A phenylalanine set among acidic residues stands near the C-terminus of the target, a bacterial DUF2185 domain-containing protein. The binder is a nanobody, numbered sequentially along its chain, as is the target. All the complexes described here are modelled, and the binding outcomes are predictions drawn from them, not measurements.

Target sequence: MNVDPNRKAYVCIHVFDNTRPINLVSRPDGDWCFLCGEEHDDDASQYRVVGIGHLFDRDNSLLELKDLQPDWEAERAAPRGAWLRTRCEFDD

Starting nanobody: DVQLVESGGGLVQPGGSLRLSCAASGFTFSNYVMSWFRQAPGKEREFIGAITGRDGTTYYAVSEKGRFTISRDNSKNTLYLQMNSLRPEDTAVYYCAARRDTPRGLFFLAGKYWGQGTLVTVSS

The predicted pose of the binder on its target:
């Protein structure tokens, strides 16, 4: 793994609490975000910061995304489904 | 290089007002969500609010609703925080933060670039 396991990753509350699967992984500006892929309120309480290694340990299907490039994201329709990689959309 | 420089901090009495500024350089200011955070001694850094670059939409932490106003002037590359009705618990170092806007939403709540902070002390 080329990613430091102690690197910060951002997660939605549903991923943090493990109440929804990780279906969206995004790398805006080189950060790592692991999200359920569904809509959230625009509220800081809906998000948490964790060590990225915990996420890879928790869900080994994420290992194929170790090479996800900065400013790219990957989305799937369901757990264990195929990832579709696209560029992050920025509101420029 | 990206630079964010806060100013306007100081000592103020309870009930007073203070306006903080953050001068930004090294990026296209209007493409960035700008945010204010603060950190009181012994506490974690706390989100205050954010303002989007293109349409000026504002977001505030629930606890700061009604006392603080975030604004920006894209022609001057400057972010502002107007603080009214200040209380001793508002004593903290106040930080300006920036990151690119994205439709995923969460990213303006965790800054990519940070200033060094400006101290606000509210004391009778």

The starting design, which has no reliable placement on the target, is the first running best. One would expect the first candidate, Asp101→Arg in CDR3, to bind more weakly than it does. A positive charge might seem to suit an acidic target, but neither version settles into a dependable pose, so contacts cannot explain the loss.

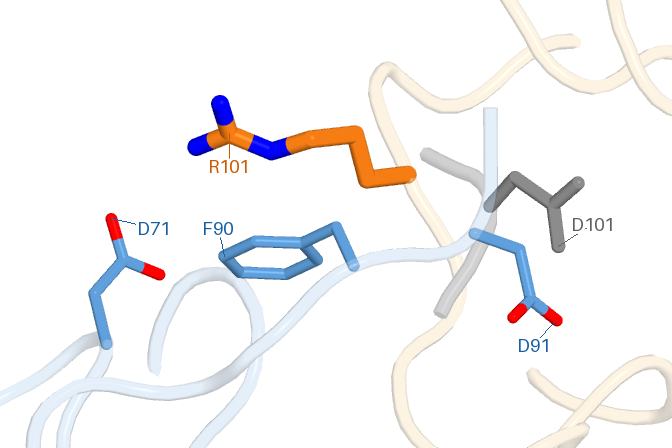
Asp101→Arg, with the old side chain in gray, the new one in orange and target residues Asp71, Phe90 and Asp91 in blue. Throughout, dashed lines are the polar contacts of just the one model drawn; the text follows the consensus of the predictions, so the two can differ.

In the Asn31→Gly candidate, predicted recognition of the target is about equal to that of the running best. Removing this CDR1 amide leaves the placement uncertain, and the edit is not kept.

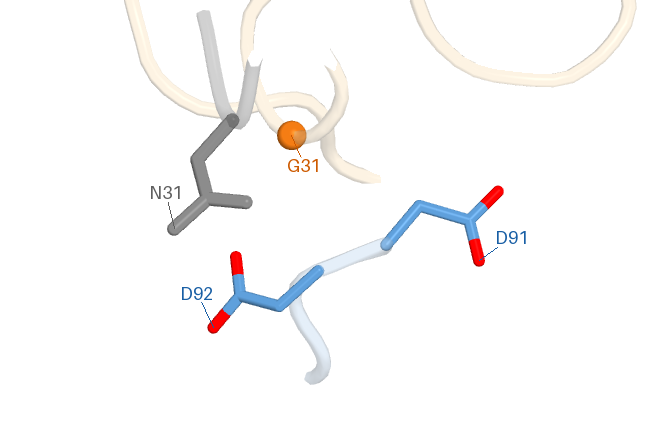
Asn31→Gly, shown with target Asp91 and Asp92.

Tyr59→Trp + Leu106→Gln is predicted to leave the nanobody less able to bind. It enlarges an aromatic ring in CDR2 and makes a hydrophobic CDR3 position polar. The effects cannot be separated, and no trustworthy pose emerges.

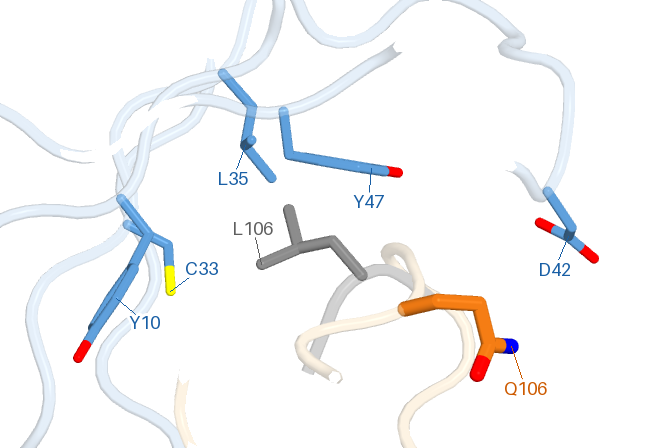
Leu106→Gln, shown with target Tyr10, Cys33, Leu35 and Tyr47.

One would expect Arg100→Tyr + Ala110→Lys to bind more weakly than the running best. Together these edits move a positive charge along CDR3 and add a ring, without giving the loop a definite place on the target.

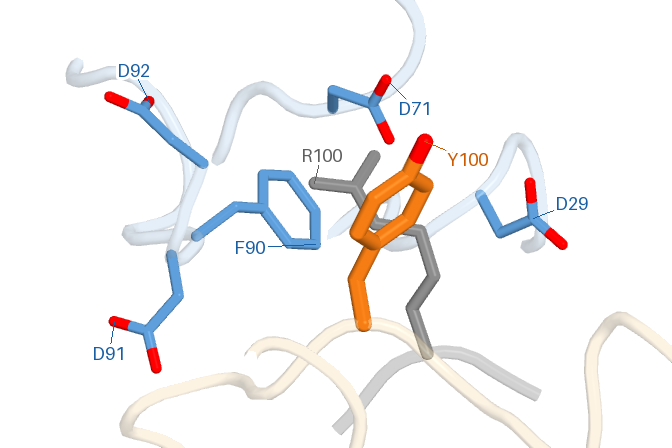
Arg100→Tyr, shown with target Asp29, Phe90, Asp91 and Asp92.

With Leu106→Lys, computed recognition is poorer than in the running best. Both candidates that make this CDR3 leucine polar have lost ground, which hints that its hydrophobicity is useful, although the pose is too uncertain to identify a partner.

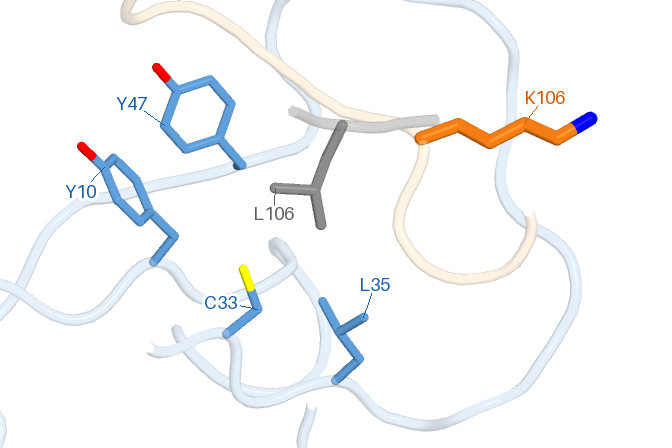
Leu106→Lys, shown with target Tyr10, Cys33, Leu35 and Tyr47.

Phe107→Gly + Leu109→Trp is predicted to make the nanobody less able to bind. CDR3 loses one ring and gains a larger one nearby, again with no reliable contacts to interpret. The starting design remains the running best.

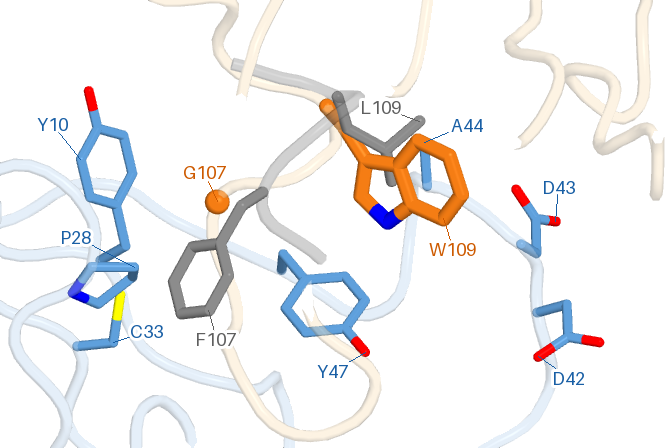
Phe107→Gly + Leu109→Trp, shown with target Tyr10, Pro28, Ala44 and Tyr47.

One would expect Arg54→Lys + Thr102→Tyr to bind more tightly than the running best, and both edits are carried forward. A defined pose now appears. In CDR2, Lys54 rests against the target's terminal Asp92. In CDR3, Tyr102 lies against target Ser26, Pro28, Cys88 and Phe90 and hydrogen bonds to Ser26 and Glu73. Tyrosine plausibly suits this patch because it offers a ring to the nonpolar residues and a hydroxyl to the polar ones, although this candidate alone cannot divide the credit between the edits.

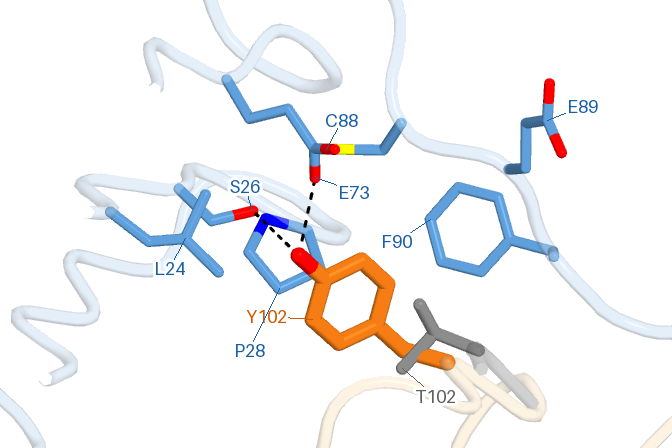
Thr102→Tyr, shown with target Ser26, Pro28, Glu73, Cys88 and Phe90.

In the Phe107→Tyr + Leu109→Ile candidate, predicted recognition improves, making it the new running best. Phe107 had no consistent partner, whereas Tyr107 nestles among target Tyr10, Pro28, Asp31, Cys33 and Tyr47 and hydrogen bonds to Asp31. Binder position 109 trades contact with target Tyr10, Tyr47 and Arg48 for contact with Ala44.

The rest of CDR3 adjusts too. Binder Arg99 gains a hydrogen bond to target Tyr10, and the backbone of binder Leu106 gains one to target Tyr47. Binder Lys112 replaces Arg100 in a salt bridge with target Asp29, while binder Asp101 lets go of target Asp91. The gain may therefore reflect the seating of the whole loop.

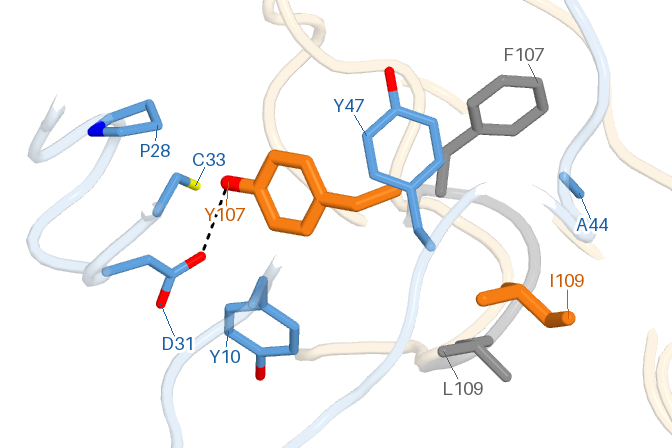
Phe107→Tyr + Leu109→Ile, with the old binder laid onto the new pose, shown with target Tyr10, Asp31, Ala44 and Tyr47.

Arg104→Lys is predicted to leave the nanobody less able to bind. The CDR3 arginine lies against target Leu24 and forms salt bridges with Glu73 and Glu75. Lysine keeps Leu24 and Glu73 but loses Glu75. Since the charge is unchanged, the likely difference is arginine's longer reach and broad guanidinium group, which can span neighbouring carboxylates.

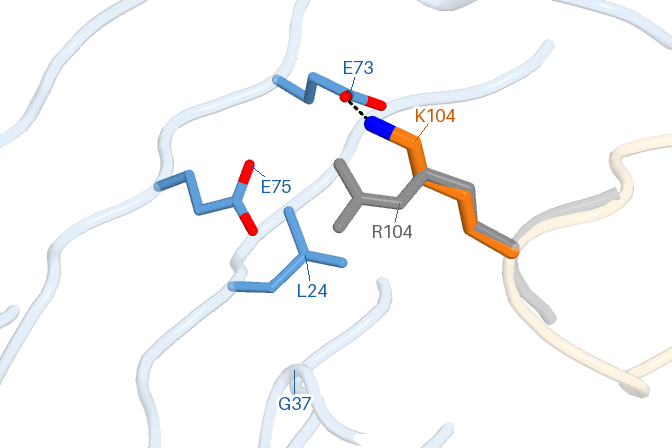
Arg104→Lys, shown with target Leu24, Glu73 and Glu75.

One would expect Phe108→Glu to bind far more weakly than the running best. The CDR3 phenylalanine covers target Ala44, which glutamate only grazes. The pose shifts, bringing binder Pro103 against target Cys33 and Tyr47, while binder Tyr59, Arg99 and Arg100 lose their respective contacts with target Asp42, Tyr10 and Asp29. A carboxylate is probably a poor substitute for a ring so near the target's Asp42 and Asp43.

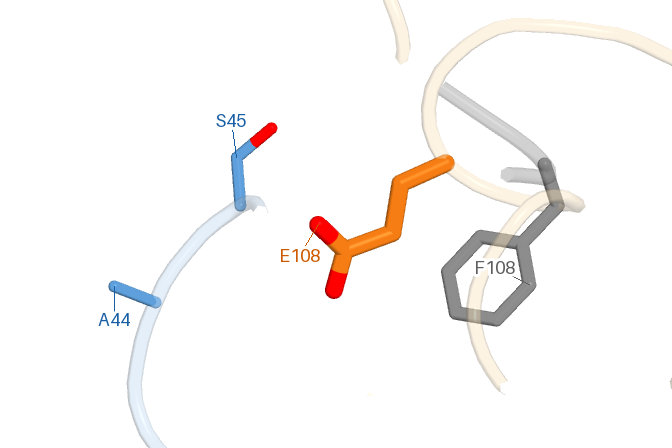
Phe108→Glu, shown with target Ala44 and Ser45.

With Ala110→Glu, modelled recognition is improved over the running best, and the edit is carried forward. Alanine at this CDR3 position only brushes target Tyr10 and Val49. Glutamate reaches far enough to lie against Lys8 and Val49, form a salt bridge with Lys8 and hydrogen bond to Tyr10. Even an acidic target can evidently favor an added negative charge where it offers a basic partner.

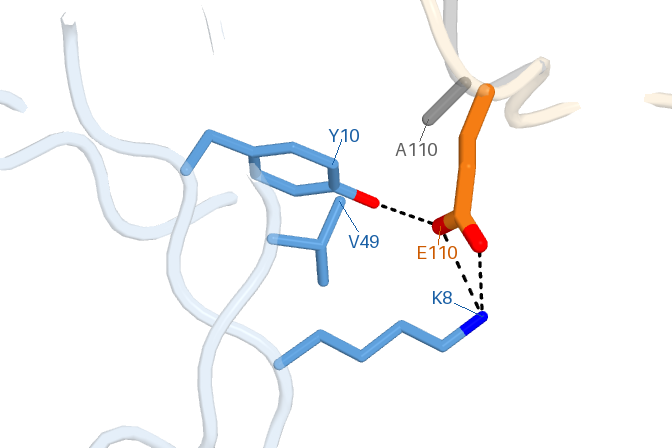
Ala110→Glu, shown with target Lys8, Tyr10 and Val49.

Arg104→Met is predicted to leave the nanobody much less able to bind. Methionine is long but uncharged, and it gives up target Leu24, Glu73 and Glu75 for a backbone hydrogen bond to Tyr47. Binder Leu106 loses its own bond to that tyrosine, and binder Tyr107 parts from target Tyr10 and Pro28. The arginine's salt bridges thus appear to help position its neighbours.

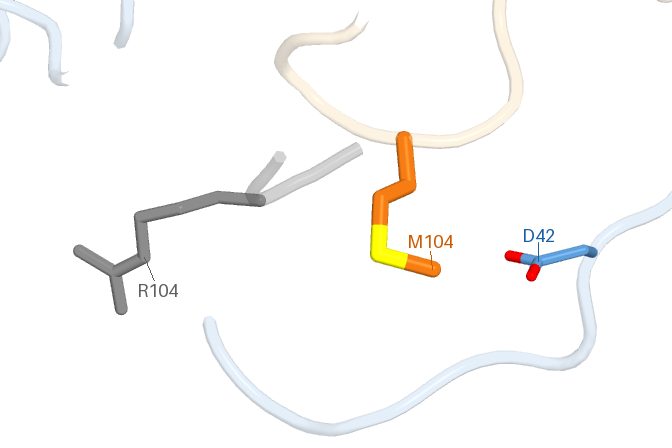
Arg104→Met, with the old binder laid onto the new pose, shown with target Asp42.

One would expect Tyr102→His to bind far more weakly than the running best. Histidine retains the hydrogen bond to target Ser26 and the contacts with Pro28 and Phe90, but loses Glu73 and Cys88, presumably because it is shorter. Binder Tyr107 also loses its hydrogen bond to target Asp31, as does the binder's Leu106 backbone to target Tyr47.

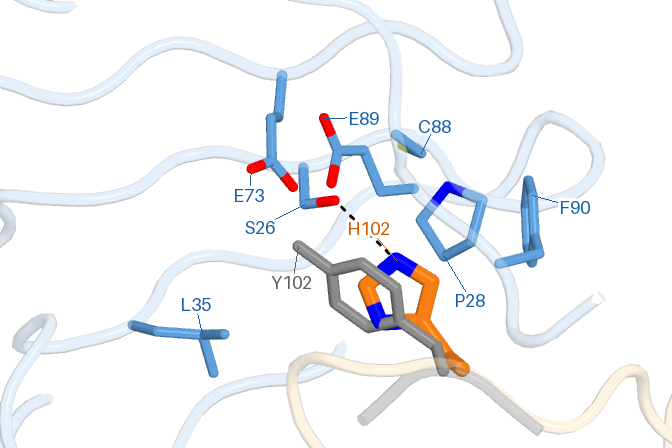
Tyr102→His, shown with target Ser26, Pro28, Glu73, Cys88 and Phe90.

In the Tyr102→Arg candidate, predicted recognition is much poorer than in the running best. Arginine might in principle pair with target Glu73, but it merely skims Pro28 and Glu89, and the tyrosine's hydrogen bonds disappear. The nanobody shifts, bringing its CDR1 residues Asn31 and Tyr32 onto target Phe90 and Asp29, respectively. A flexible charged chain seems unable to fill the place of the ring.

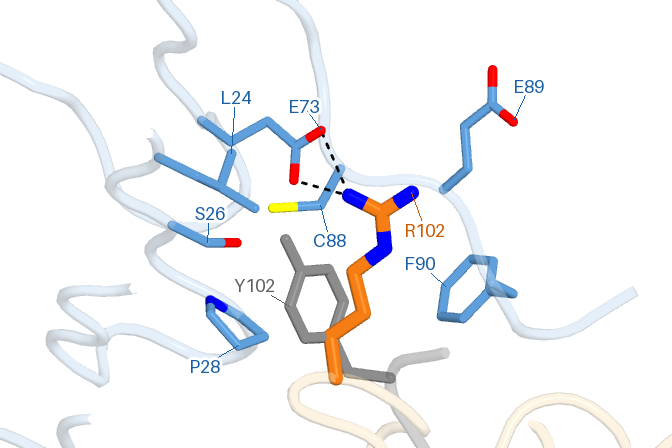
Tyr102→Arg, shown with target Ser26, Pro28, Glu73, Glu89 and Phe90.

Tyr102→Leu is expected to make the nanobody far less able to bind. Leucine abandons the tyrosine's partners for target Cys33, and in the altered pose binder Arg100 and Arg104 lose their respective salt bridges to target Asp92 and Glu73. Hydrophobic bulk alone apparently cannot hold this part of the loop in place.

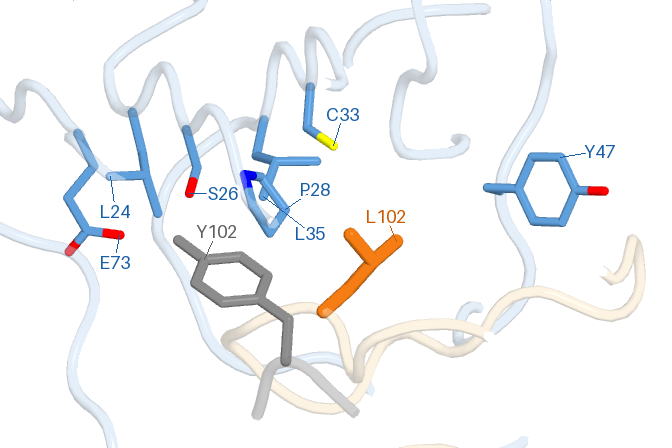
Tyr102→Leu, shown with target Ser26, Pro28, Cys33 and Glu73.

One would expect Pro103→Asn + Glu110→His to bind much more weakly than the running best. Proline rests on target Asp91, whereas asparagine hydrogen bonds to Glu89. His110 touches target Tyr10 and Val49 and bonds to the backbone of Tyr47, but the salt bridge with Lys8 is gone. Binder Asp101 gains a backbone hydrogen bond to target Asp91 while bringing their like charges close. The lost salt bridge, this repulsion and the loss of proline's rigidity could each outweigh the new bonds.

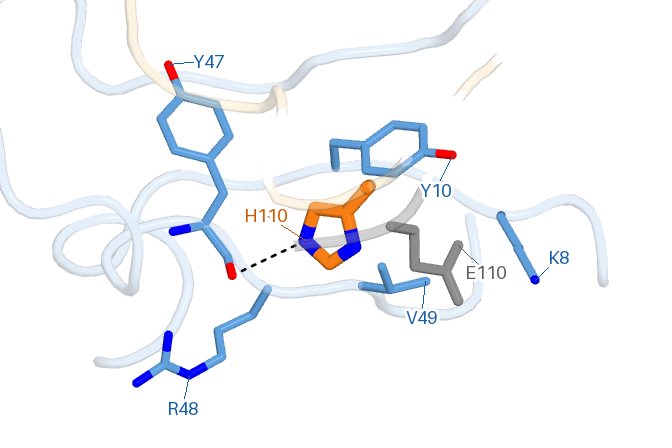
Glu110→His, shown with target Lys8, Tyr10, Tyr47 and Val49.

With Tyr102→Ser + Pro103→Leu, computed recognition is far poorer than in the running best. Serine still meets target Pro28 and Phe90 but does not reproduce the hydrogen bonds to Ser26 and Glu73. Leu103 spreads from target Asp91 onto Glu89 and Phe90, while binder Tyr107 loses target Asp31. Binder Asp101 again approaches target Asp91, suggesting that the proline helps keep these acids apart, although it is not replaced alone in either candidate.

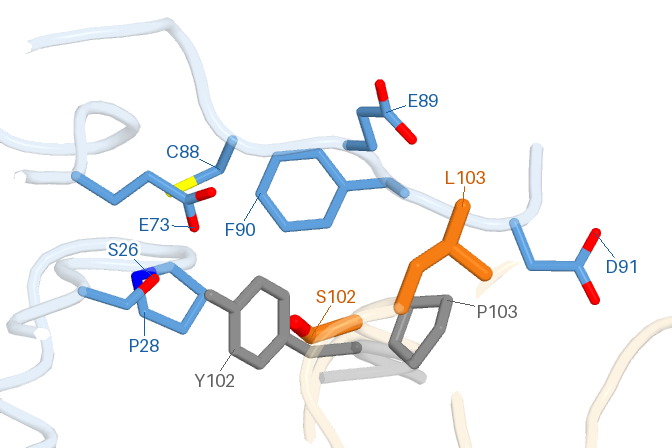
Tyr102→Ser + Pro103→Leu, shown with target Ser26, Pro28, Glu89, Phe90 and Asp91.

Tyr59→Ser + Tyr102→Phe is predicted to leave the nanobody much less able to bind. In CDR2, Tyr59 lies against target Asp42 and Asp43, whereas serine finds no lasting contact. Phe102, lacking the hydroxyl, loses the bonds to target Ser26 and Glu73 and sits against Tyr10, Pro28 and Cys33 in a shifted pose. This is consistent with the hydroxyl locating the ring, but the CDR2 edit may share the blame.

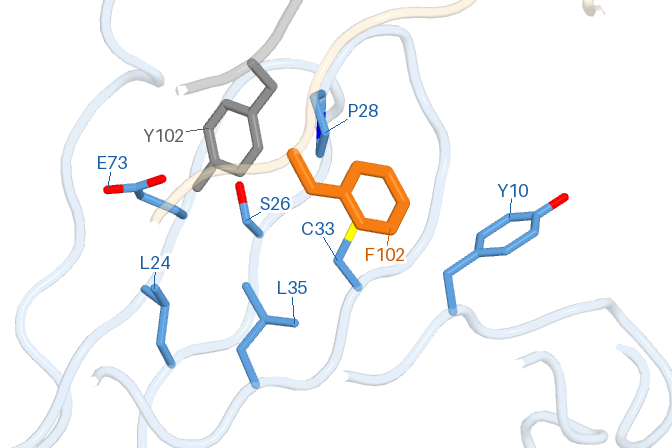
Tyr102→Phe, shown with target Tyr10, Ser26, Pro28, Cys33 and Glu73.

One would expect Lys54→His + Arg104→Leu to bind far more weakly than the running best. Binder position 54 moves from target Asp92 to Asp91. Leu104 forfeits target Leu24, Glu73 and Glu75 and scarcely reaches Tyr47, and binder Tyr107 again leaves target Tyr10 and Pro28. The resemblance to Arg104→Met suggests that losing the arginine could account for the result, with the effect of His54 unresolved.

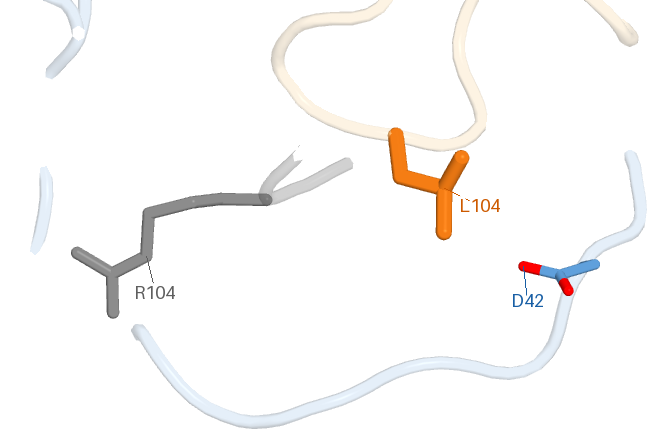
Arg104→Leu, with the old binder laid onto the new pose, shown with target Asp42.

The best design overall carries Arg54→Lys + Thr102→Tyr + Phe107→Tyr + Leu109→Ile + Ala110→Glu. It has a confidently modelled interface and is predicted to bind far better than the starting nanobody.

Final sequence: DVQLVESGGGLVQPGGSLRLSCAASGFTFSNYVMSWFRQAPGKEREFIGAITGKDGTTYYAVSEKGRFTISRDNSKNTLYLQMNSLRPEDTAVYYCAARRDYPRGLYFIEGKYWGQGTLVTVSS

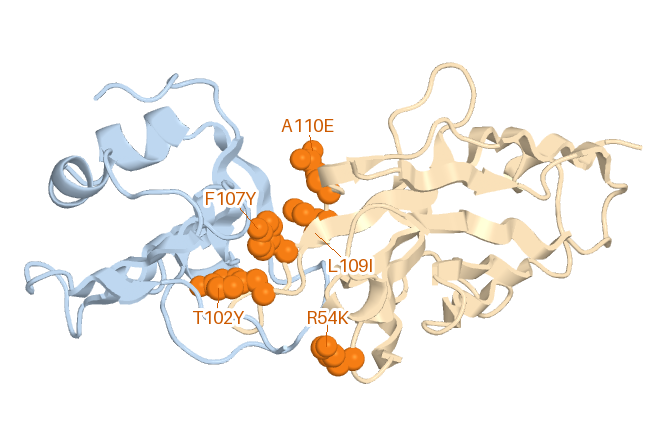
The whole final complex, with the target in pale blue, the binder in pale orange and the side chains that differ from the start as orange spheres.

The predictions favor a binder whose CDR3 carries the interface. Position 102 calls for tyrosine, with its ring against target Pro28 and Phe90 and hydrogen bonds to Ser26 and Glu73. Binder position 104 calls for arginine to span target Glu73 and Glu75, and binder position 110 favors glutamate beside target Lys8 and Tyr10. Binder Tyr107 and Ile109 are favored as a pair, the first bonding to target Asp31 and the second lying against Ala44, Tyr47, Arg48 and Val49 in the final complex. Between them, binder Phe108 supplies a nonpolar cover for target Ala44.

Around this core, and less directly tested, the binder's basic Lys54, Arg99, Arg100 and Lys112 meet the target's acidic loops at Asp29, Asp31 and Asp92, while binder Tyr59 and Pro103 add packing. The predictions argue against smaller, charged or purely nonpolar replacements at binder position 102, against giving up arginine at 104 even for lysine, and against an acid at 108. They favor matching each charge to a partner within its reach over adding positive charge simply because the target is acidic.